The target was YdaF, a ribosomal N-acetyltransferase from the Terrabacteria group. Its site lay mainly along two helices and the neighboring loops, and the binder was an antibody Fv. All structures and effects described here came from computational prediction, and none was confirmed by experiment.

Target sequence: MKQILTNFSKNFVEKRGIKWGIELKGTDGIIGTIGFQEWFHEHKRAELSYALFPNYWGKGYATEAVSKVISYGFKELDLTRIGAIVFIENKASNKLLTNLGFKKEGILRDYMYQNDVSFDTNLYSLLSVKP

Starting Fv: VH: EVQLVESGGGLVQPGGSLRLSCAASGFTSDTSQTHWVRQAPGKGLEWVAYIIPSIGKIDYADSVKGRFTISADTSKNTAYLQMNSLRAEDTAVYYCSRSRVMEPNGIQRFYWGQGTLVTVSS VL: DIQMTQSPSSLSASVGDRVTITCRASQAIDDYLAWYQQKPGKAPKLLIYAADYLDSGVPSRFSGSGSGTDFTLTISSLQPEDFATYYCQSYLGYLTFGQGTKVEIK

This is the structural model for those sequences.
């Protein structure tokens, strides 16, 4: 499986974020998006976000894309911490992050508001490893 | 069929070095976790180290930090444990264990090799 | 760091007995819990993962239950081949093992 990165390099410098499109090898068009937001250069941290179109769920594609973006964040963006916020009920994302070694740091109460309801979220982090 | 085969164990004097290998087959992703776990004679299982090659994540048990180095060669589907400054308490059977994510539910299942014996003795 | 405590450390039982082994995590681990069986000279054999998923080829007399911090492995009717040492294992983060429970013939 491959991905193609749609880069907002000017936004990266000016707006503290970067976003890519996800694409499978041999298919036309993107199957989802992935990126860093809330990138604080002086603190060497950023927040991971991603989404796939529903037809592509449950096939390991998000895991592959997330692992590549994590590697890029540590190696090329000099991050020391990558964070993630996940709805508690999003079993797929919670397992994906746990499988990639993210640590759950806690629960953020009523952190997200959607469809007239507030939701708790899990707070995850992954720290860079020095050689 | 999934297989893990450890090799590289043997008898070594205190202060010596050994390199263990864990050759894997039947794994198609470099996003899996590979762990080394050891078991001293008559004792329980002790985690030693892990690596997730796709993201470069590595960690070690306190008892081996600075002496052991885990690495992987994804082109050979093989993980390694370089063991330096060996001590008598490092005597154990060393197992590799590697995860596989079961889709679509994302549940991890760990596979184990047969183990390789390391004896550190004068 | 997550610490896993098994109880009991050993037990004696007869063929046909119901055996229960418990495991407690020092902090919540959701369902990231596995059970292993190990016989002398052999690698650990996976029995249960995700707290209650029976691994393929494992006899149905084995079952797992629990979530969060308290977990149980049950053998409904002990067979001669079940005399072994059993380990619980958290896989939330790195692997953390209980100290083991030795099941012996009475």
């Amino acid at each position: 499986m491959k991905q193609i990165l749609t880069n907002f390099s000017k936004n990266f410098v000016e707006k503290r974020g970067i976003k890519w499109g996800i694409e499978l090898k041999g298919t036309d068009g993107i199957i989802g998006t992935i990126g860093f937001q809330e990138w604080f250069h002086e603190h060497k941290r950023a927040e991971l976000s991603y989404a796939l179109f529903p037809n592509y769920w449950g096939k390991g594609y998000a895991t592959e894309a997330v692992s590549k973006v994590i590697s890029y964040g540590f190696k090329e963006l000099d991050l020391t911490r990558i964070g993630a916020i996940v709805f508690i009920e999003n079993k797929a994302s919670n397992k994906l992050l746990t499988n990639l070694g993210f640590k759950k740091e806690g629960i953020l109460r009523d952190y997200m508001y959607q469809n007239d309801v507030s939701f708790d979220t899990n707070l995850y982090s992954l720290l860079s490893v020095k050689p | 069929e999934v297989q893990l085969v450890e090799s590289g164990g043997g008898l070594v004097q205190p202060g010596g070095s050994l390199r263990l290998s864990c050759a894997a087959s039947g794994f198609t992703s470099d996003t899996s976790q590979t762990h080394w776990v050891r078991q001293a004679p008559g004792k329980g299982l002790e985690w030693v180290a892990y690596i997730i090659p796709s993201i470069g994540k590595i960690d070690y048990a306190d008892s081996v930090k600075g002496r052991f180095t885990i690495s992987a060669d994804t082109s050979k589907n093989t993980a390694y444990l370089q063991m330096n400054s060996l001590r008598a308490e490092d005597t154990a059977v060393y197992y590799c264990s590697r995860s596989r994510v079961m889709e679509p539910n994302g549940i991890q299942r760990f596979y184990w090799g047969q183990g390789t014996l390391v004896t550190v003795s004068s | 760091d997550i610490q896993m405590t098994q109880s009991p450390s050993s037990l004696s039982a007869s063929v046909g007995d119901r055996v229960t082994i418990t495991c407690r995590a020092s902090q919540a681990i959701d369902d990231y819990l596995a059970w292993y069986q190990q016989k002398p000279g052999k690698a650990p054999k996976l029995l249960i993962y995700a707290a209650d998923y029976l691994d393929s080829g494992v006899p149905s007399r084995f079952s797992g239950s629990g979530s969060g911090t308290d977990f149980t492995l049950t053998i409904s009717s002990l067979q001669p081949e079940d005399f072994a040492t059993y380990y619980c294992q958290s896989y939330l983060g790195y692997l953390t093992f209980g100290q083991g429970t030795k099941v012996e013939i009475k």

Residues were numbered sequentially along each chain, without an antibody numbering scheme. Binder residues are marked heavy or light, and all others belong to the target. Initially, heavy I52 and I55 covered S67, I70 and L100, heavy Q33 hydrogen-bonded to the backbone of N99, and the heavy CDR3 loop reached from G58 to N99. Light D31 formed a salt bridge with K95, while light Y32 rested against T98. Each step was compared with the parent sequence, meaning the best design up to that point.

The first step changed heavy K to R at position 57 and heavy G to N at position 106, and predicted affinity increased. Heavy R57 stayed against L126 and exchanged contact with V129 for a hydrogen bond to the L127 backbone. Heavy N106 kept the glycine's backbone bond to N99, while its amide side chain bonded to the A92 backbone and lay against K95 and L96. Both substitutions entered the parent sequence.

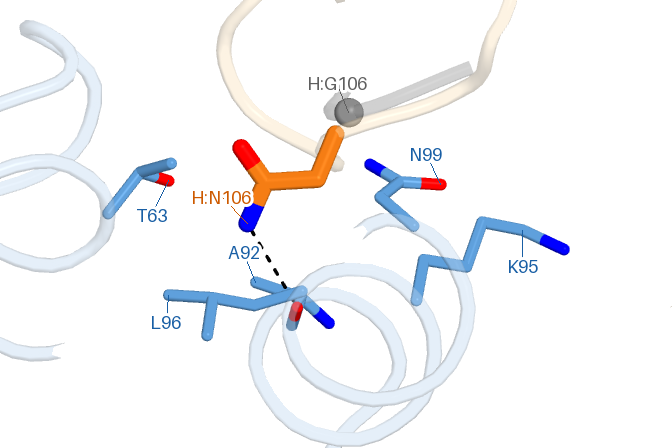
Heavy G to N at position 106 is shown near A92, K95, L96 and N99, with the old side chain in gray, the new one in orange and target residues in blue. Only one of the repeated predictions is pictured each time, with dashes for its possible hydrogen bonds; the text goes by what most predictions agree on, which may be fewer bonds.

Step 2, light D to G at position 31 and light Y to H at position 32, had a strongly negative predicted effect. The variant could not be placed reliably on the target. Losing the charge opposite K95 or the tyrosine's hydrogen bond and packing with T98 could each have contributed, and the pair was discarded.

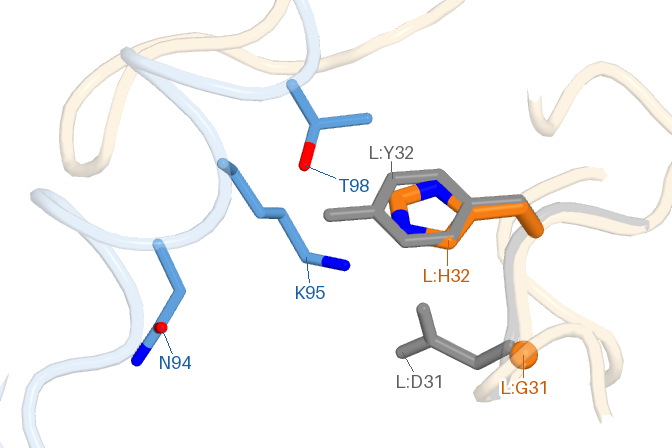
Light D to G at position 31 and Y to H at position 32 are overlaid on the earlier pose beside N94, K95 and T98.

Returning heavy R to K at position 57 in step 3 left predicted affinity essentially unchanged. The lysine only grazed L126 and V129 and made no bond to L127. That bond therefore seemed dispensable, which pointed to heavy N106 as the main source of the first gain. The parent sequence kept arginine.

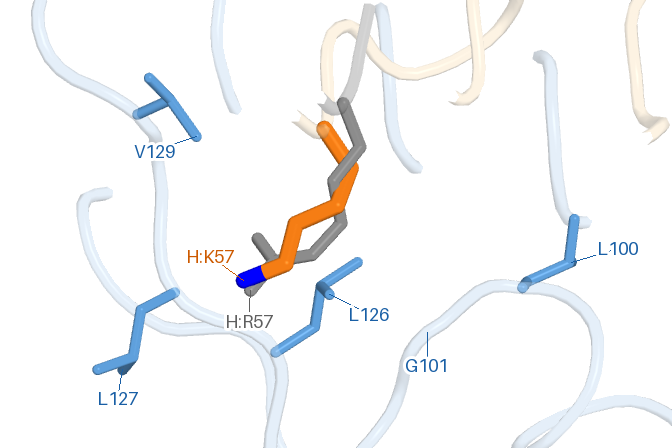
Heavy R to K at position 57 appears with L126, L127 and V129.

Step 4 combined heavy T to Q at position 31 with heavy N to F at position 105 and ranked far lower. The threonine had rested against T63, and the asparagine had brushed K91, A92 and K95. Either larger side chain might have been hard to accommodate, but without a dependable pose the cause remained open.

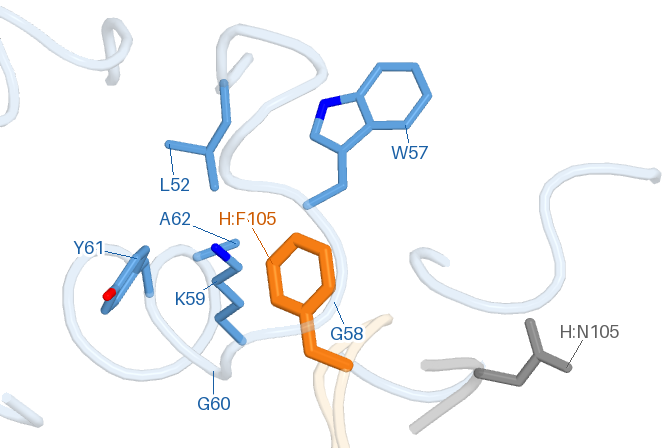
Heavy N to F at position 105 is superposed on the earlier pose near W57, G58, K59 and G60.

In step 5, heavy I to Y at position 52, E to D at 103, N to E at 105 and N to F at 106 were together computed to be unfavorable. Heavy Y52 still met L100, heavy D103 traded contact with K59 for a bond to the G60 backbone, and heavy E105 only skimmed K95. Heavy F106 lay against A92, K95 and L96 but had no side-chain donor for the A92 backbone. This was a plausible cost, although the substitutions were not separated.

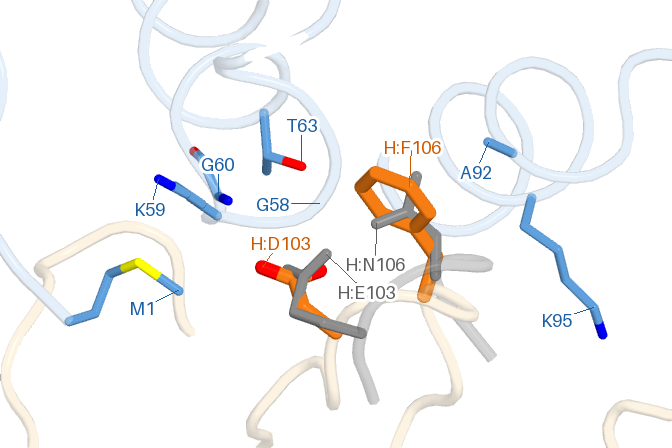
Heavy N to F at position 106 and E to D at position 103 are drawn with G58, K59, G60, A92 and K95.

Step 6 introduced heavy S to F at position 54 and light L to T at position 92, and predicted affinity fell sharply. Both original residues were peripheral, the serine near S67, S71 and L100 and the leucine near T98. A phenyl ring may have crowded the helix, though the variant's placement was too uncertain to tell.

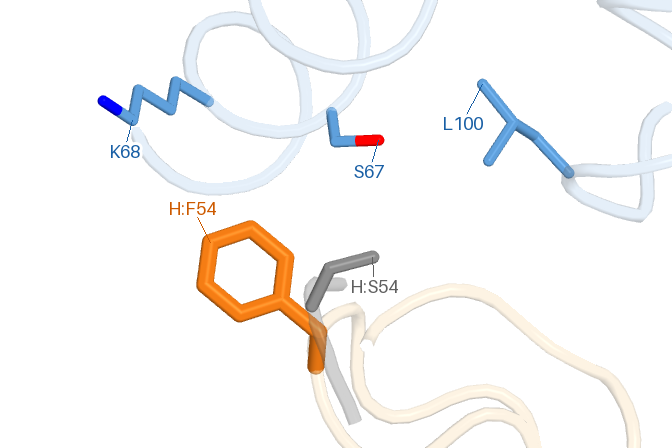
Heavy S to F at position 54 is shown beside S67, K68 and L100.

Step 7 made heavy T to S at position 31, V to Q at 101 and P to E at 104, along with light Y to E at 94, and its predicted effect was positive. Heavy S31 hydrogen-bonded to S67, whereas the threonine had leaned on T63. Heavy Q101 replaced a valine that scarcely reached N99, and its longer, polar side chain bonded to both T63 and N99. Neither glutamate made a persistent target contact. All four were carried forward, with the new hydrogen bonds a likely explanation.

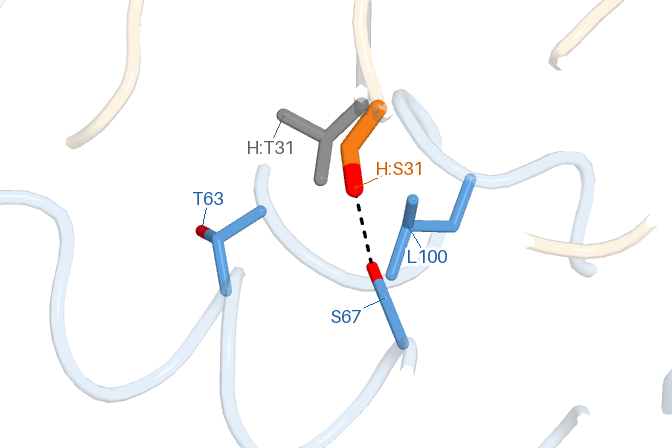
Heavy T to S at position 31 is pictured with T63, S67 and L100.

With heavy S to P at position 54, step 8 ranked lower. Both residues made only marginal contact with S67 and S71, so the contacts did not explain the loss. Proline may have constrained the CDR2 loop unfavorably, and serine was retained.

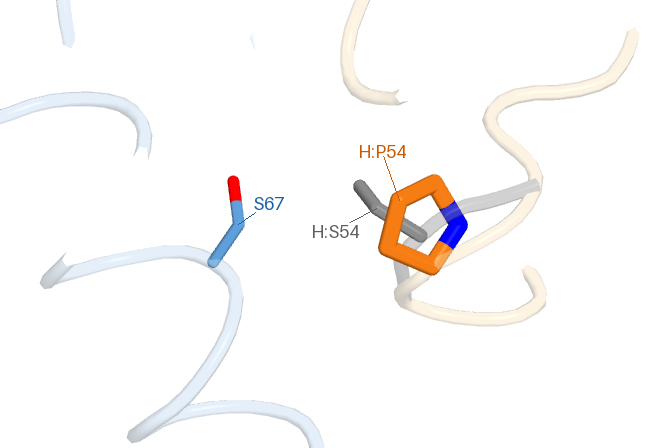
Heavy S to P at position 54 is shown next to S67.

Step 9, heavy T to N at position 34, was computed to be favorable. Neither residue engaged the target consistently, so any benefit was presumably indirect, perhaps through the positioning of neighboring heavy Q33. The asparagine joined the parent sequence.

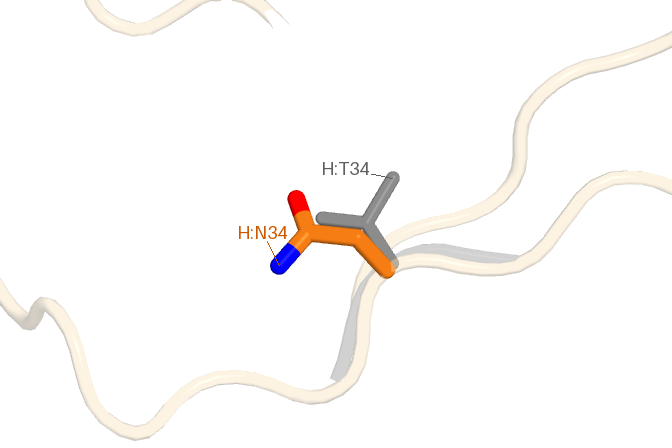
Heavy T to N at position 34 is shown with no target residue close enough to draw.

Step 10 changed heavy R to K at position 57, Q to V at 101, M to H at 102 and N to G at 106, and predicted affinity decreased. The side-chain bonds from heavy R57, Q101 and N106 all disappeared, while heavy position 102 stayed clear of the target. A new backbone bond between heavy E104 and G58 apparently did not compensate.

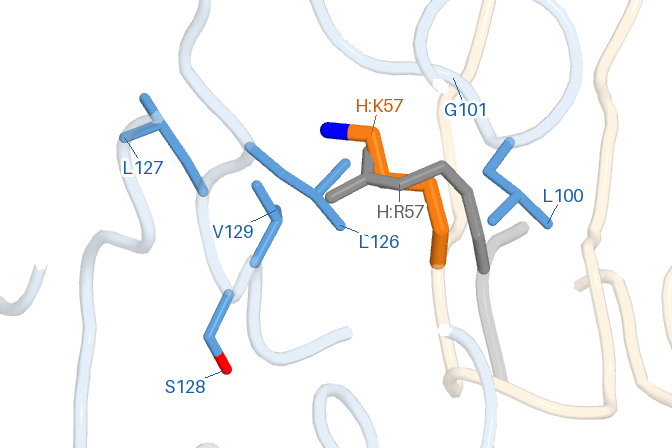
Heavy R to K at position 57 is drawn among L126, L127, S128 and V129.

Step 11 applied only heavy R to K at position 57 and Q to V at 101, and the predicted effect was strongly negative. Both new residues made only glancing contacts, and the bonds they replaced were lost. The contacts did not explain why this pair fared worse than the preceding set, which suggested that effects in CDR3 depended on context.

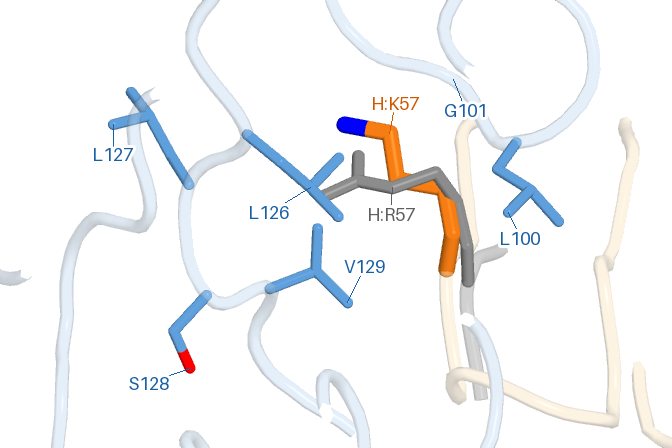
Heavy R to K at position 57 is seen near G101, L126, L127 and V129.

In step 12, heavy R to T at position 57 and N to Y at 106, with light D to S at 31 and Y to W at 32, ranked much lower. Heavy T57 kept contact with L126, but heavy Y106, like the earlier phenylalanine, covered A92 without bonding to it. Light S31 lost the K95 salt bridge, and light W32 lay against K95 in place of T98. The combined loss of polar interactions probably outweighed the aromatic packing.

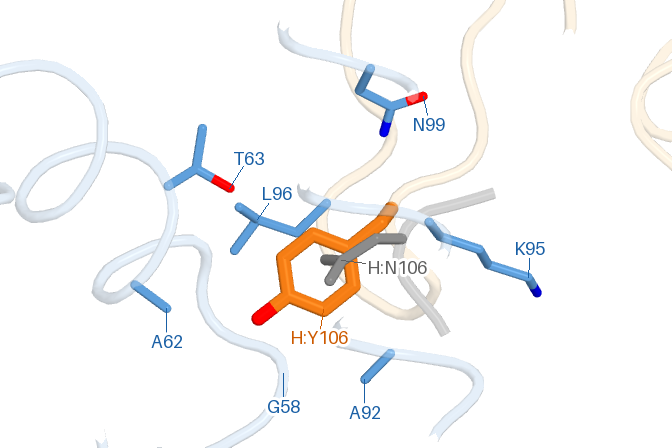
Heavy N to Y at position 106 is displayed with A92, K95, L96 and N99.

Heavy Q to V at position 101, made alone in step 13, caused a large decrease in predicted affinity. Valine, short and nonpolar, could not bridge T63 and N99. This isolated the glutamine as important and was enough to account for step 11.

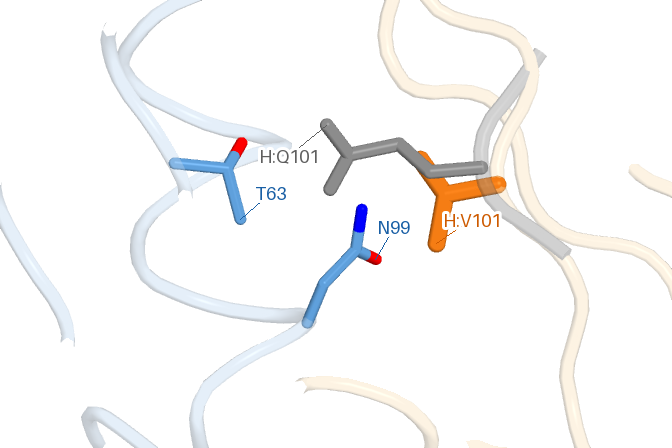
Heavy Q to V at position 101 is shown with T63 and N99.

Step 14, heavy Q to T at position 108, was computed to be highly unfavorable. The glutamine had rested against N99, and the variant yielded no trustworthy pose. The shorter, branched threonine may have failed to reach N99 or disturbed the loop.

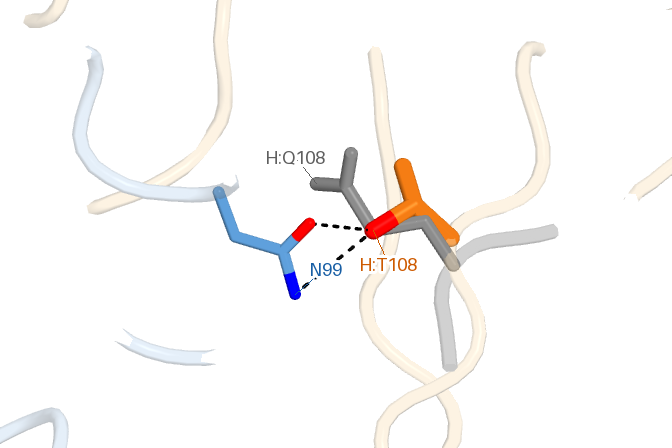
Heavy Q to T at position 108 appears beside N99.

For step 15, heavy R to P at position 57 and light Y to A at position 32, the predicted effect was negative. Proline still met L126 without bonding to L127, and alanine lost the tyrosine's interactions with T98. Light L92 gained contact with T98 and heavy Q108 bonded to N99, apparently without making up the difference. Neither substitution could be blamed alone.

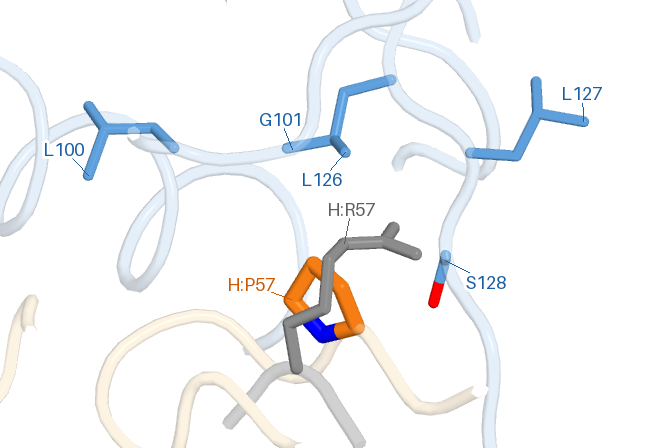
Heavy R to P at position 57 is drawn near L126, L127 and S128.

Step 16 tried heavy R to K at position 57 in the current parent sequence and ranked about level with it. Lysine lightly touched G101, L126 and V129, and the loss of the L127 bond again appeared to cost little. Arginine was kept.

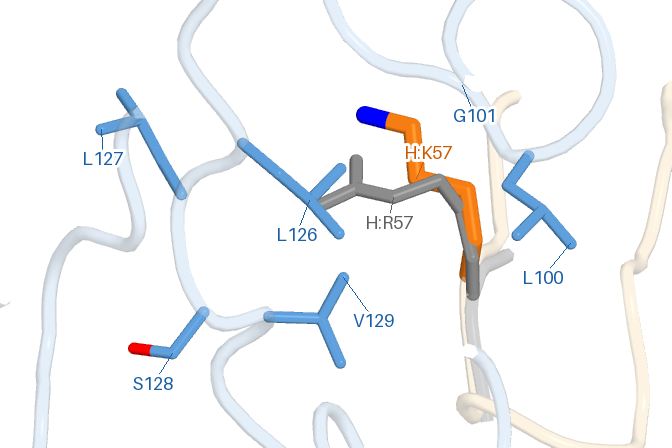
Heavy R to K at position 57 is shown with G101, L126, L127 and V129.

The best design was the one reached in step 9, which ranked far above the start and had a confidently predicted interface. It carried heavy S31, N34, R57, Q101, E104 and N106, and light E94.

Final Fv: VH: EVQLVESGGGLVQPGGSLRLSCAASGFTSDSSQNHWVRQAPGKGLEWVAYIIPSIGRIDYADSVKGRFTISADTSKNTAYLQMNSLRAEDTAVYYCSRSRQMEENNIQRFYWGQGTLVTVSS VL: DIQMTQSPSSLSASVGDRVTITCRASQAIDDYLAWYQQKPGKAPKLLIYAADYLDSGVPSRFSGSGSGTDFTLTISSLQPEDFATYYCQSYLGELTFGQGTKVEIK

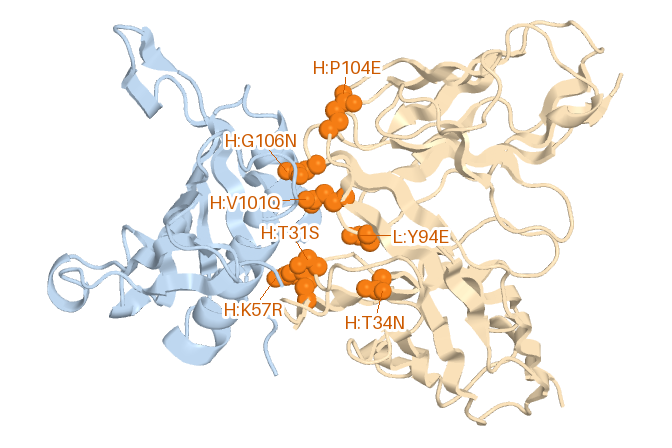
The final complex is shown with the target in pale blue, the binder in pale orange and side chains that differ from the start as orange spheres.

Overall, the predictions favored polar side chains able to reach the target's helices, centered on N99. The clearest support was for heavy Q101 bridging T63 and N99 and for heavy Q108 beside N99, followed by heavy N106 bonding to the A92 backbone. Heavy N34 helped without direct contact, and heavy position 57 accepted either arginine or lysine. The favored design also placed a small hydroxyl residue at heavy 31, isoleucines at heavy 52 and 55 over L100, an acid at light 31 opposite K95 and a tyrosine at light 32 against T98, although none of these was tested singly. The predictions argued against valine at heavy 101, threonine at heavy 108 and proline at heavy 54. On the weaker evidence of combined substitutions, they also disfavored aromatic residues at heavy 52, 54, 105 and 106 and replacement of light D31 or Y32.